# A nanobody against the strands and helices of an aspartyl protease

The surface this nanobody covers is a stretch of β-strands, bordered by short helices and loops, on an aspartyl protease from the TACK group of archaea. Aromatic and aliphatic side chains lie across it, interspersed with polar and charged ones.

Target sequence: MGHVYASVKFANPRDIEEGRREKMVEERALVDTGATFTTVPRSLAKKLALPIMGKVTVRTASGEEALDQSYAYTEASGKSTVAPMLVSDKMDKTLLGVFTLEALGLTVDISTGKLKEAEILLL

Starting nanobody (VHH) sequence: EVQLLESGGGEVQPGGSLRLSCAASGFTFSDDYYSWYRQAPGKQREWVSTIANNGDAPYAESVKGRFTISRDNAKNTLYLQMSSLRAEDTAVYYCARSPFGAEYEEGEYPIVWGQGTLVTVKP

This is the structural model for those sequences.
Amino acid sequence: MGHVYASVKFANPRDIEEGRREKMVEERALVDTGATFTTVPRSLAKKLALPIMGKVTVRTASGEEALDQSYAYTEASGKSTVAPMLVSDKMDKTLLGVFTLEALGLTVDISTGKLKEAEILLL
Amino acid sequence: EVQLLESGGGEVQPGGSLRLSCAASGFTFSDDYYSWYRQAPGKQREWVSTIANNGDAPYAESVKGRFTISRDNAKNTLYLQMSSLRAEDTAVYYCARSPFGAEYEEGEYPIVWGQGTLVTVKP
């Protein structure tokens, strides 16, 4: 039973708006369907010059933590979005959370361990 | 009960303008970020623009200079002013609340989507 990883590109949305796609950074992100928000190391947030826009309180089994929050342009599997993210001082890996997956229209393909297009039903 | 409701869609000639609105009910606008997305028939949903609580408002390159996102927190309403419309702008437009600065339980799925409003730019 292995972890699911995805190649994900992040950028400052202002760089994308200005056509500076060369500033995108590719990460091998761990897909974590138990996590609401994507979480990135502070070093990545600094490299992309992402603004710290406030804090989000996360409630876990061990209690509450307040983490810095930013947002970033995110590309994966040919899809793109601008999504909020948490900034961690302690982690050295990027976690790809369910909010970002939904915004991209993606889900995990259990049989291949890769991302795939989510089926979208309009109600 | 939290809802977003889009309005203002319709048919327009190339080069025309429309103003889309997104009204929130069951909650007031918070420090969250709000976004517009669109989905053309047979295409993947794509990000259009995001407006942060500090007024920062990046755009997809394809709409930069033609679309303007704005929010009126007193009226609890998000707007998308669209001008110089082209056939490729034909799509269902969705607004979405992206949680930011909000408190939530780990494992919650906090994105809120509207039902969409159709914009048709006649060929």

All structures and effects on binding described here are computed, and none is measured. Residues are numbered sequentially along each chain, without an antibody numbering scheme. Each candidate is made from the current lead, the best design so far, and compared with it.

## CDR3 and CDR2 across the strands

Y104T, in CDR3, is predicted to weaken binding to the target. The tyrosine rests against target T36, F37 and V56, where a loop meets a strand. The threonine variant cannot be placed reliably on the target, but its short side chain probably fails to fill the space the ring occupies. Y104 stays.

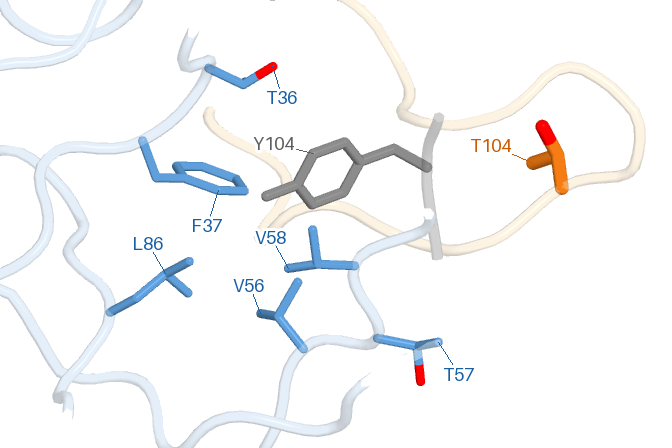
Y104T laid onto the earlier design's pose, with the old side chain gray, the new one orange and target residues, including T36, F37 and V56, blue. Only one of the repeated predictions is pictured each time, with dashes for its possible hydrogen bonds; some don't hold up in repeat predictions, and the text doesn't count them.

Should the binder carry A57S, in CDR2, its predicted affinity for the target will hold about steady. Alanine and serine both merely graze target R14 and E17, so the added hydroxyl appears to find no partner. Elsewhere, binder P99 leaves target F99 and binder G107 loses its backbone hydrogen bond to target T36, at no evident cost. The mutation is not kept.

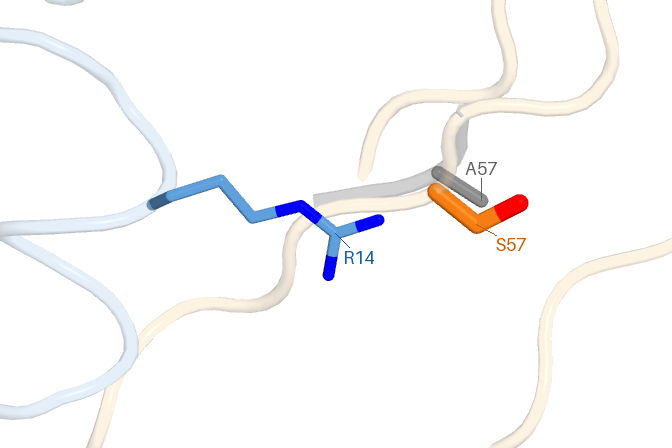
A57S beside target R14.

Predicted consequence of T50D, also in CDR2: weakened binding. The threonine lies against V82 on a target strand. No dependable model of the variant complex emerges, though pressing a carboxylate against valine would plausibly strip away its water without compensation. The starting design remains the current lead.

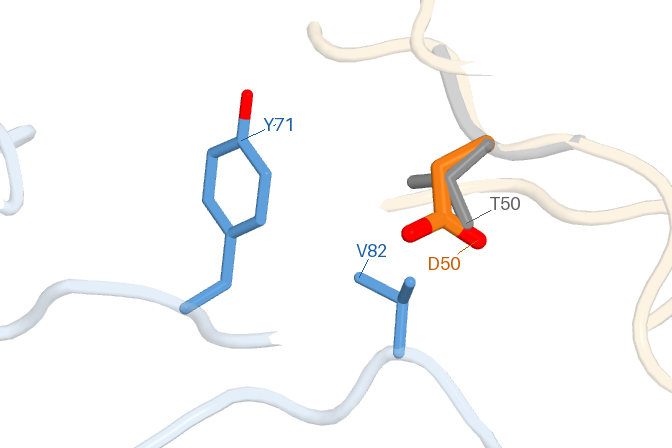
T50D overlaid on the earlier design's pose, near target Y71 and V82.

A102G and E106Q, together in CDR3, are predicted to strengthen binding. Position 102 only brushes target V56 and T57, before and after. Position 106 goes from faint contact with target G34, A35, T36 and R59 to a hydrogen bond with the T36 backbone. Binder Y104 gains a backbone-to-backbone hydrogen bond with target T57, while binder F100 loses contact with target S70. Glycine may let the loop settle along the strand, and an amide can donate a hydrogen bond where a carboxylate cannot, but their contributions are not separated. Both are carried forward.

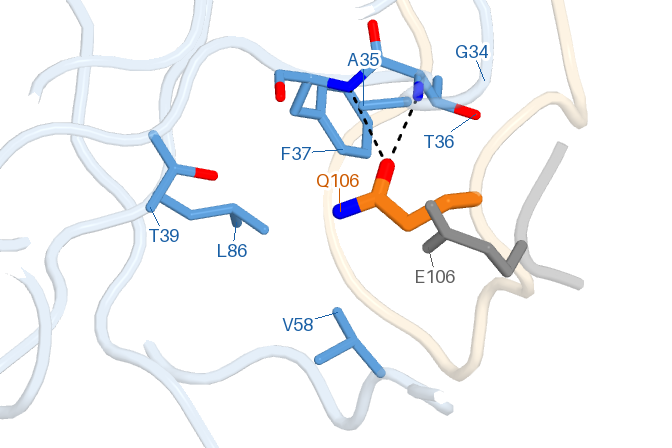
E106Q among target residues including G34, A35, T36 and F37.

Should the binder carry Q106Y, its predicted affinity will fall sharply. This removes the CDR3 glutamine that bonds to the backbone of target T36, and the variant has no trustworthy placement. A bulky, rigid ring may be hard to accommodate beside that target loop. Q106 is retained.

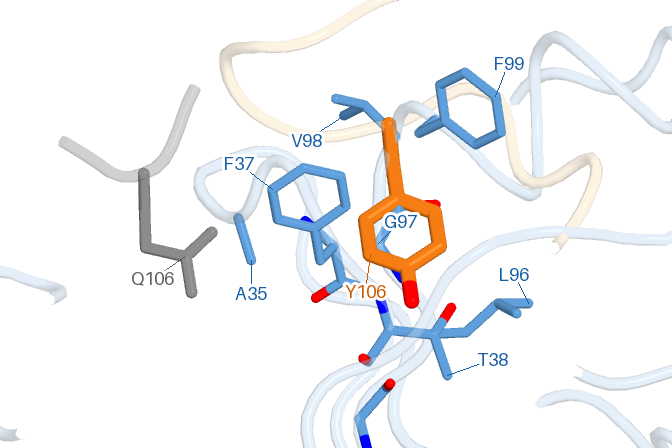
Q106Y laid onto the earlier design's pose, with target residues including A35, F37, V98 and F99.

## Helix contacts and the CDR3 backbone

Predicted consequence of P58K in CDR2 with I111K in CDR3: greatly weakened binding. In the current lead, both positions meet target helices, the proline at P13 and the isoleucine at F99, E102 and A103. Where the lysines would sit is uncertain. Each puts a charge in place of nonpolar packing, so either or both could be responsible, and neither is kept.

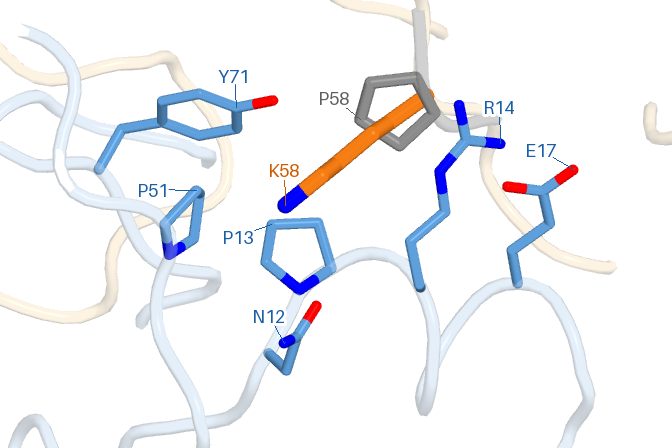
P58K overlaid on the earlier design's pose, near target P13, R14, E17 and Y71.

G107P, in CDR3, is predicted to weaken binding severely. The glycine has only glancing contact with target G34 and T36, and the proline variant yields no reliable arrangement, so contacts do not explain the loss. Proline restricts backbone angles and lacks an amide hydrogen, which may disrupt the shape of the loop. Glycine stays.

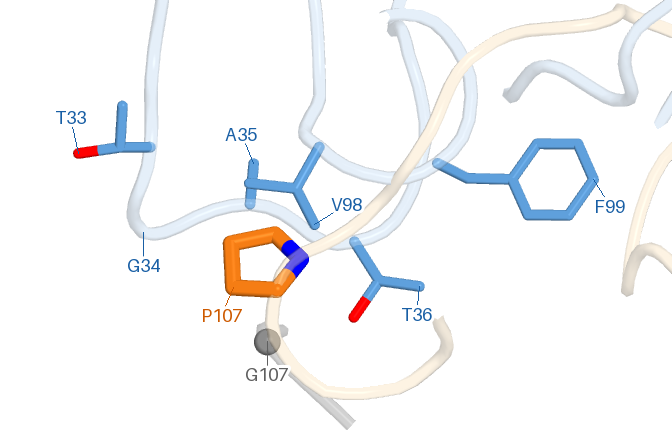
G107P laid onto the earlier design's pose, beside target G34, A35 and T36.

Should the binder carry G101L and E103Y, both in CDR3, its predicted affinity will fall steeply. The G101 backbone hydrogen-bonds to target Q69. Binder E103 lies on target T57 and forms a salt bridge with target R59, although the like charge of target E64 is close. The variant's contacts are uncertain. Leucine may crowd the backbone, and tyrosine cannot keep the salt bridge, but the pair does not show which matters more. Both are set aside.

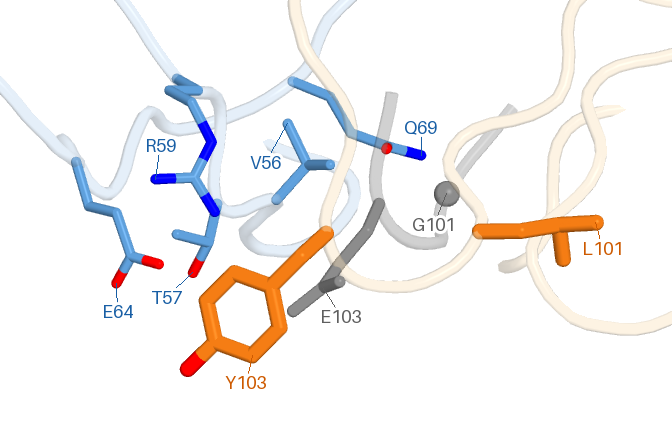
G101L and E103Y with target V56, T57, R59, E64 and Q69.

Predicted consequence of F100Y with G102Y, again in CDR3: much weaker binding. The phenylalanine leans on target M53 and Q69, and the glycine skims target V56 and T57. With no dependable structure for the variant, one can only suggest that the hydroxyl at 100 is poorly accommodated, or that a ring at 102 pushes the loop off the strand. The current lead is unchanged.

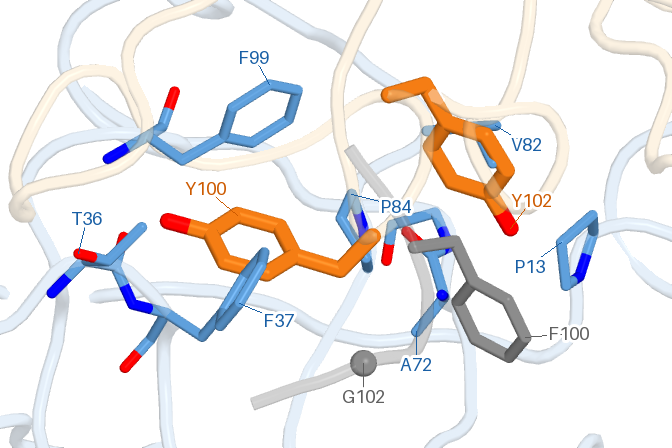
F100Y and G102Y overlaid on the earlier design's pose, with target residues including F37, Y73, V82, P84 and F99.

## The surface around target Y71

Y33M, in CDR1, is predicted to strengthen binding greatly. The tyrosine packs only against target Y71, whereas methionine keeps that contact and reaches target A83 and P84. Binder F100 also meets P84, and binder Y59 gains a backbone hydrogen bond to target E17. A flexible, nonpolar side chain seems to follow this uneven surface better than a flat ring does. This candidate becomes the current lead.

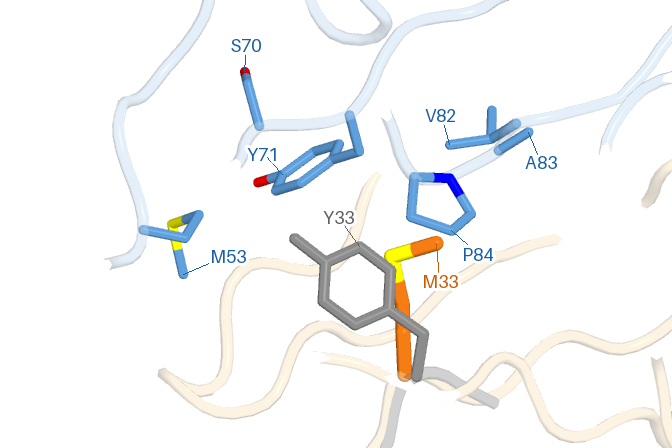
Y33M with target residues including Y71, A83 and P84.

Should the binder carry M33W, its predicted affinity will fall. Tryptophan retains target Y71 and P84 but misses A83. Binder A52 also comes away from Y71, and the bond from binder Y59 to target E17 disappears. As with tyrosine, a rigid ring appears to fit less well here, perhaps displacing neighbouring CDR2. M33 stays.

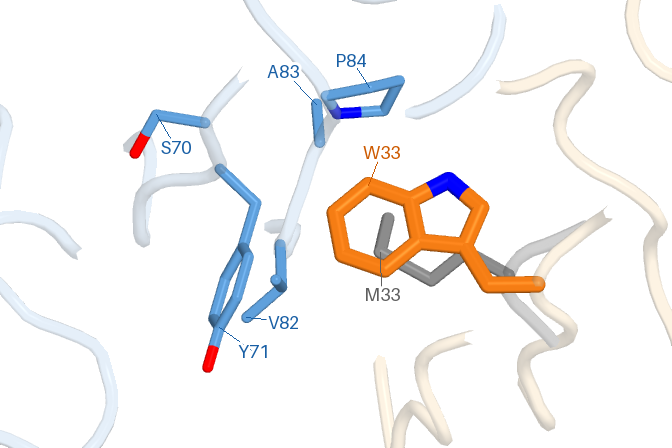
M33W against target S70, Y71, V82, A83 and P84.

Predicted consequence of P58Y, in CDR2: strengthened binding. Proline touches only target P13. Tyrosine spans target P13, R14, E17, Y71 and V82 and hydrogen-bonds to Y71, which loses its bond to binder D56. The ring seems long enough to bridge helix and strands while offering a polar tip.

The framework contacts shift too. Binder Y37 gains target A103, binder W47 leaves target Y73, and binder Q44 trades target K79 for packing on E117 and a hydrogen bond to the A118 backbone. The gain may therefore be partly indirect. P58Y is carried forward.

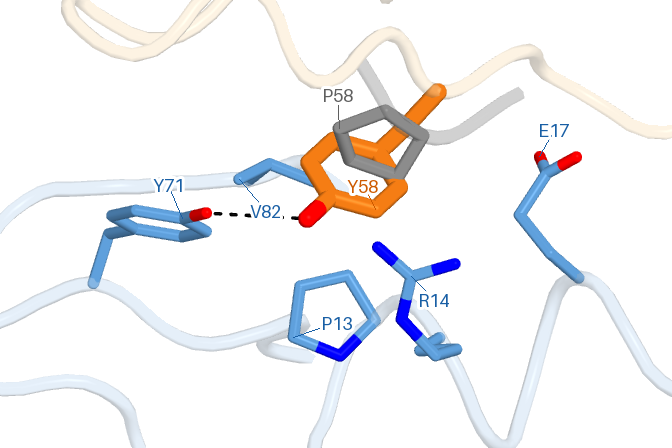
P58Y among target P13, R14, E17, Y71 and V82.

N53R and Y58R, both in CDR2, are predicted to weaken binding greatly. The asparagine scarcely reaches target M53, whereas the tyrosine provides broad packing and the hydrogen bond to target Y71. The arginines cannot be located with any assurance. Losing the ring and placing a positive charge near target R14 could explain the result, although N53R may contribute. Neither is kept.

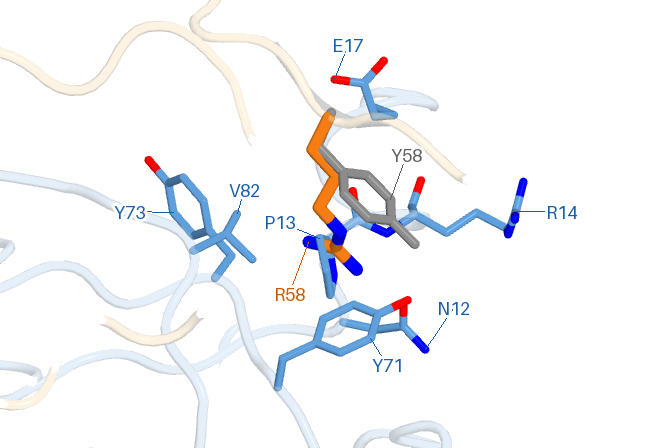
Y58R laid onto the earlier design's pose, near target P13, R14, E17 and Y71.

Should the binder carry Y58I, its predicted affinity will fall. Isoleucine still meets target P13, E17 and V82, but loses R14 and Y71, including the hydrogen bond. Nonpolar bulk alone apparently does not replace the reach and hydroxyl of tyrosine, which stays.

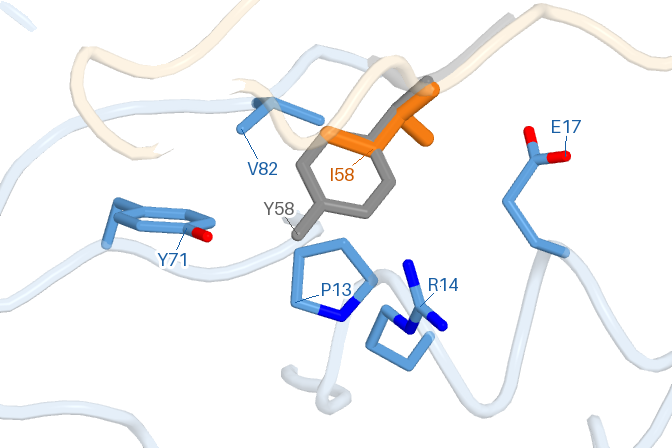
Y58I with target P13, R14, E17, Y71 and V82.

## Target F99 and the flanking contacts

Predicted consequence of P110A, in CDR3: essentially preserved binding. Proline sits against target T36 and F99, while alanine only grazes target F99 and E102. Hydrogen bonds from binder Q44, G107 and E108 to target A118, G34 and T36, respectively, disappear. Binder Y109 gains contact with T36 and may compensate, though the contacts do not fully explain the tolerance. The current lead keeps P110.

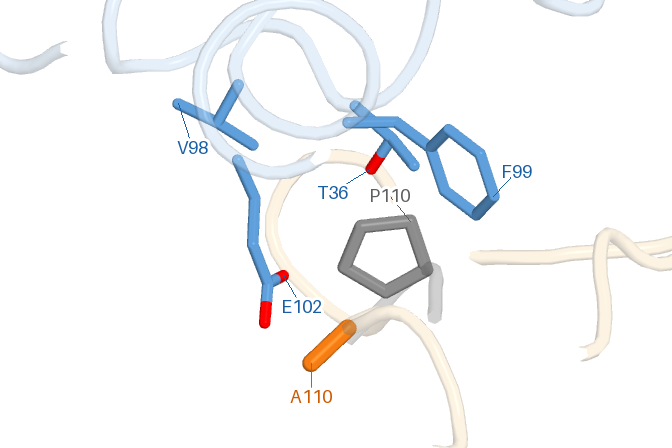
P110A beside target T36, V98, F99 and E102.

D56L in CDR2 and E108L in CDR3 are together predicted to weaken binding severely. The aspartate's salt bridge with target R14 gives way to a leucine that hardly reaches target Y71. Position 108 loses its backbone hydrogen bond to target T36 and keeps no steady contact. Binder R45 gains target I120, but binder Q44, Y58 and F100 lose interactions with target A118, E17 and Y71, respectively. The lost salt bridge is a plausible cause, though neither mutation is tested alone. Both are set aside.

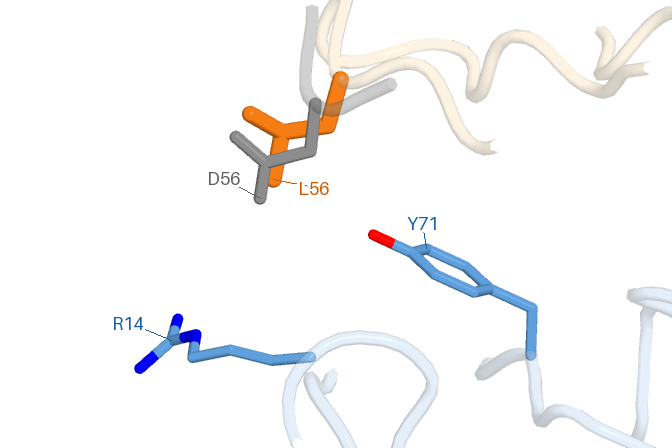
D56L near target R14 and Y71.

Should the binder carry S98F, in CDR3, its predicted affinity will rise. Both side chains meet target P84 and F99, but a phenyl ring probably covers these nonpolar partners more fully than a small, polar serine. Binder Y109, I111 and W113 gain packing on target T36, F37 and F99, respectively. The improvement comes despite binder M33, F100 and G107 losing their respective interactions with target A83, Y71 and G34. S98F joins the current lead.

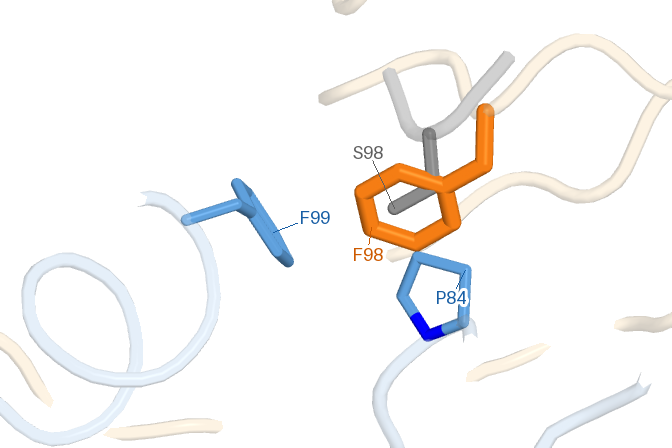
S98F against target P84 and F99.

Predicted consequence of T50E with Y58E, both in CDR2: greatly weakened binding. The threonine rests on target V82, and the tyrosine lies against target P13, E17 and Y71, hydrogen-bonding to the last. The variant's position is unresolved. One carboxylate would probably face valine, as in T50D, and the other might repel target E17, but their effects cannot be separated. Neither is kept.

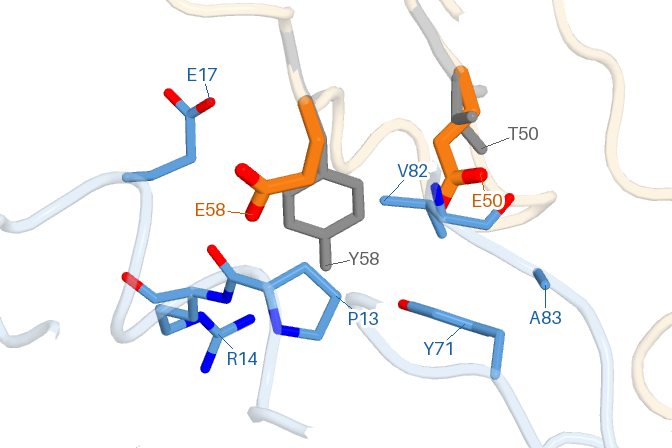
T50E and Y58E overlaid on the earlier design's pose, with target residues including P13, E17, Y71 and V82.

## What this surface asks of a binder

The best design overall carries Y33M, P58Y, S98F, A102G and E106Q. It is predicted to bind far better than the start, and its interface is modelled with confidence.

Final sequence: EVQLLESGGGEVQPGGSLRLSCAASGFTFSDDMYSWYRQAPGKQREWVSTIANNGDAYYAESVKGRFTISRDNAKNTLYLQMSSLRAEDTAVYYCARFPFGGEYEQGEYPIVWGQGTLVTVKP

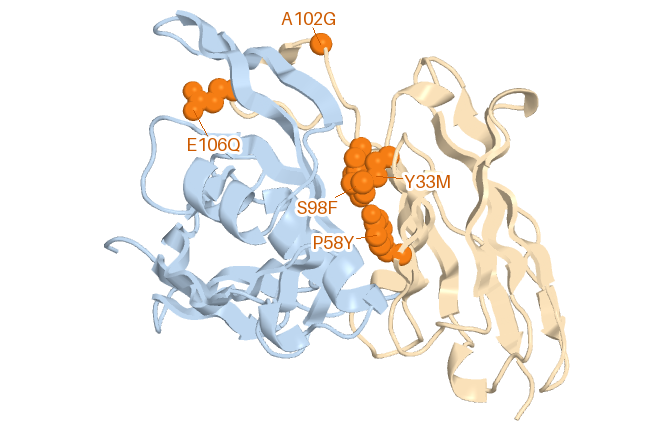
The whole final complex, with the target pale blue, the binder pale orange and the side chains that differ from the start as orange spheres.

The predictions favor well-fitted, uncharged side chains over target Y71, V82, P84 and F99. On the binder, that means flexible methionine at 33 in preference to a large ring, phenylalanine at 98, threonine at 50, and tyrosine at 58 to link the target's P13 helix with Y71.

Along the target's T36 loop and T57 strand, they favor the large ring of binder Y104, glycine at 107, and the pairing of G102 with Q106. Backbone pairing seems important here: in the final model, binder G102 and Y104 bond to the main chain of target T57, and binder Y104 and Q106 to that of target R59. The glutamine's earlier bond to target T36 is absent. Binder D56 and E103 form salt bridges with target R14 and R59 and appear worth keeping, as do binder F100, G101 and I111, although each is changed only alongside another mutation. Binder positions 57 and 110 tolerate the small replacements tried.

The predictions disfavor an acid at binder position 50, tyrosine at 106 and proline at 107. On the less direct evidence of paired mutations, they also disfavor charges at 58 or 111, bulk at 101 or 102, and leucines in place of the acids at 56 and 108.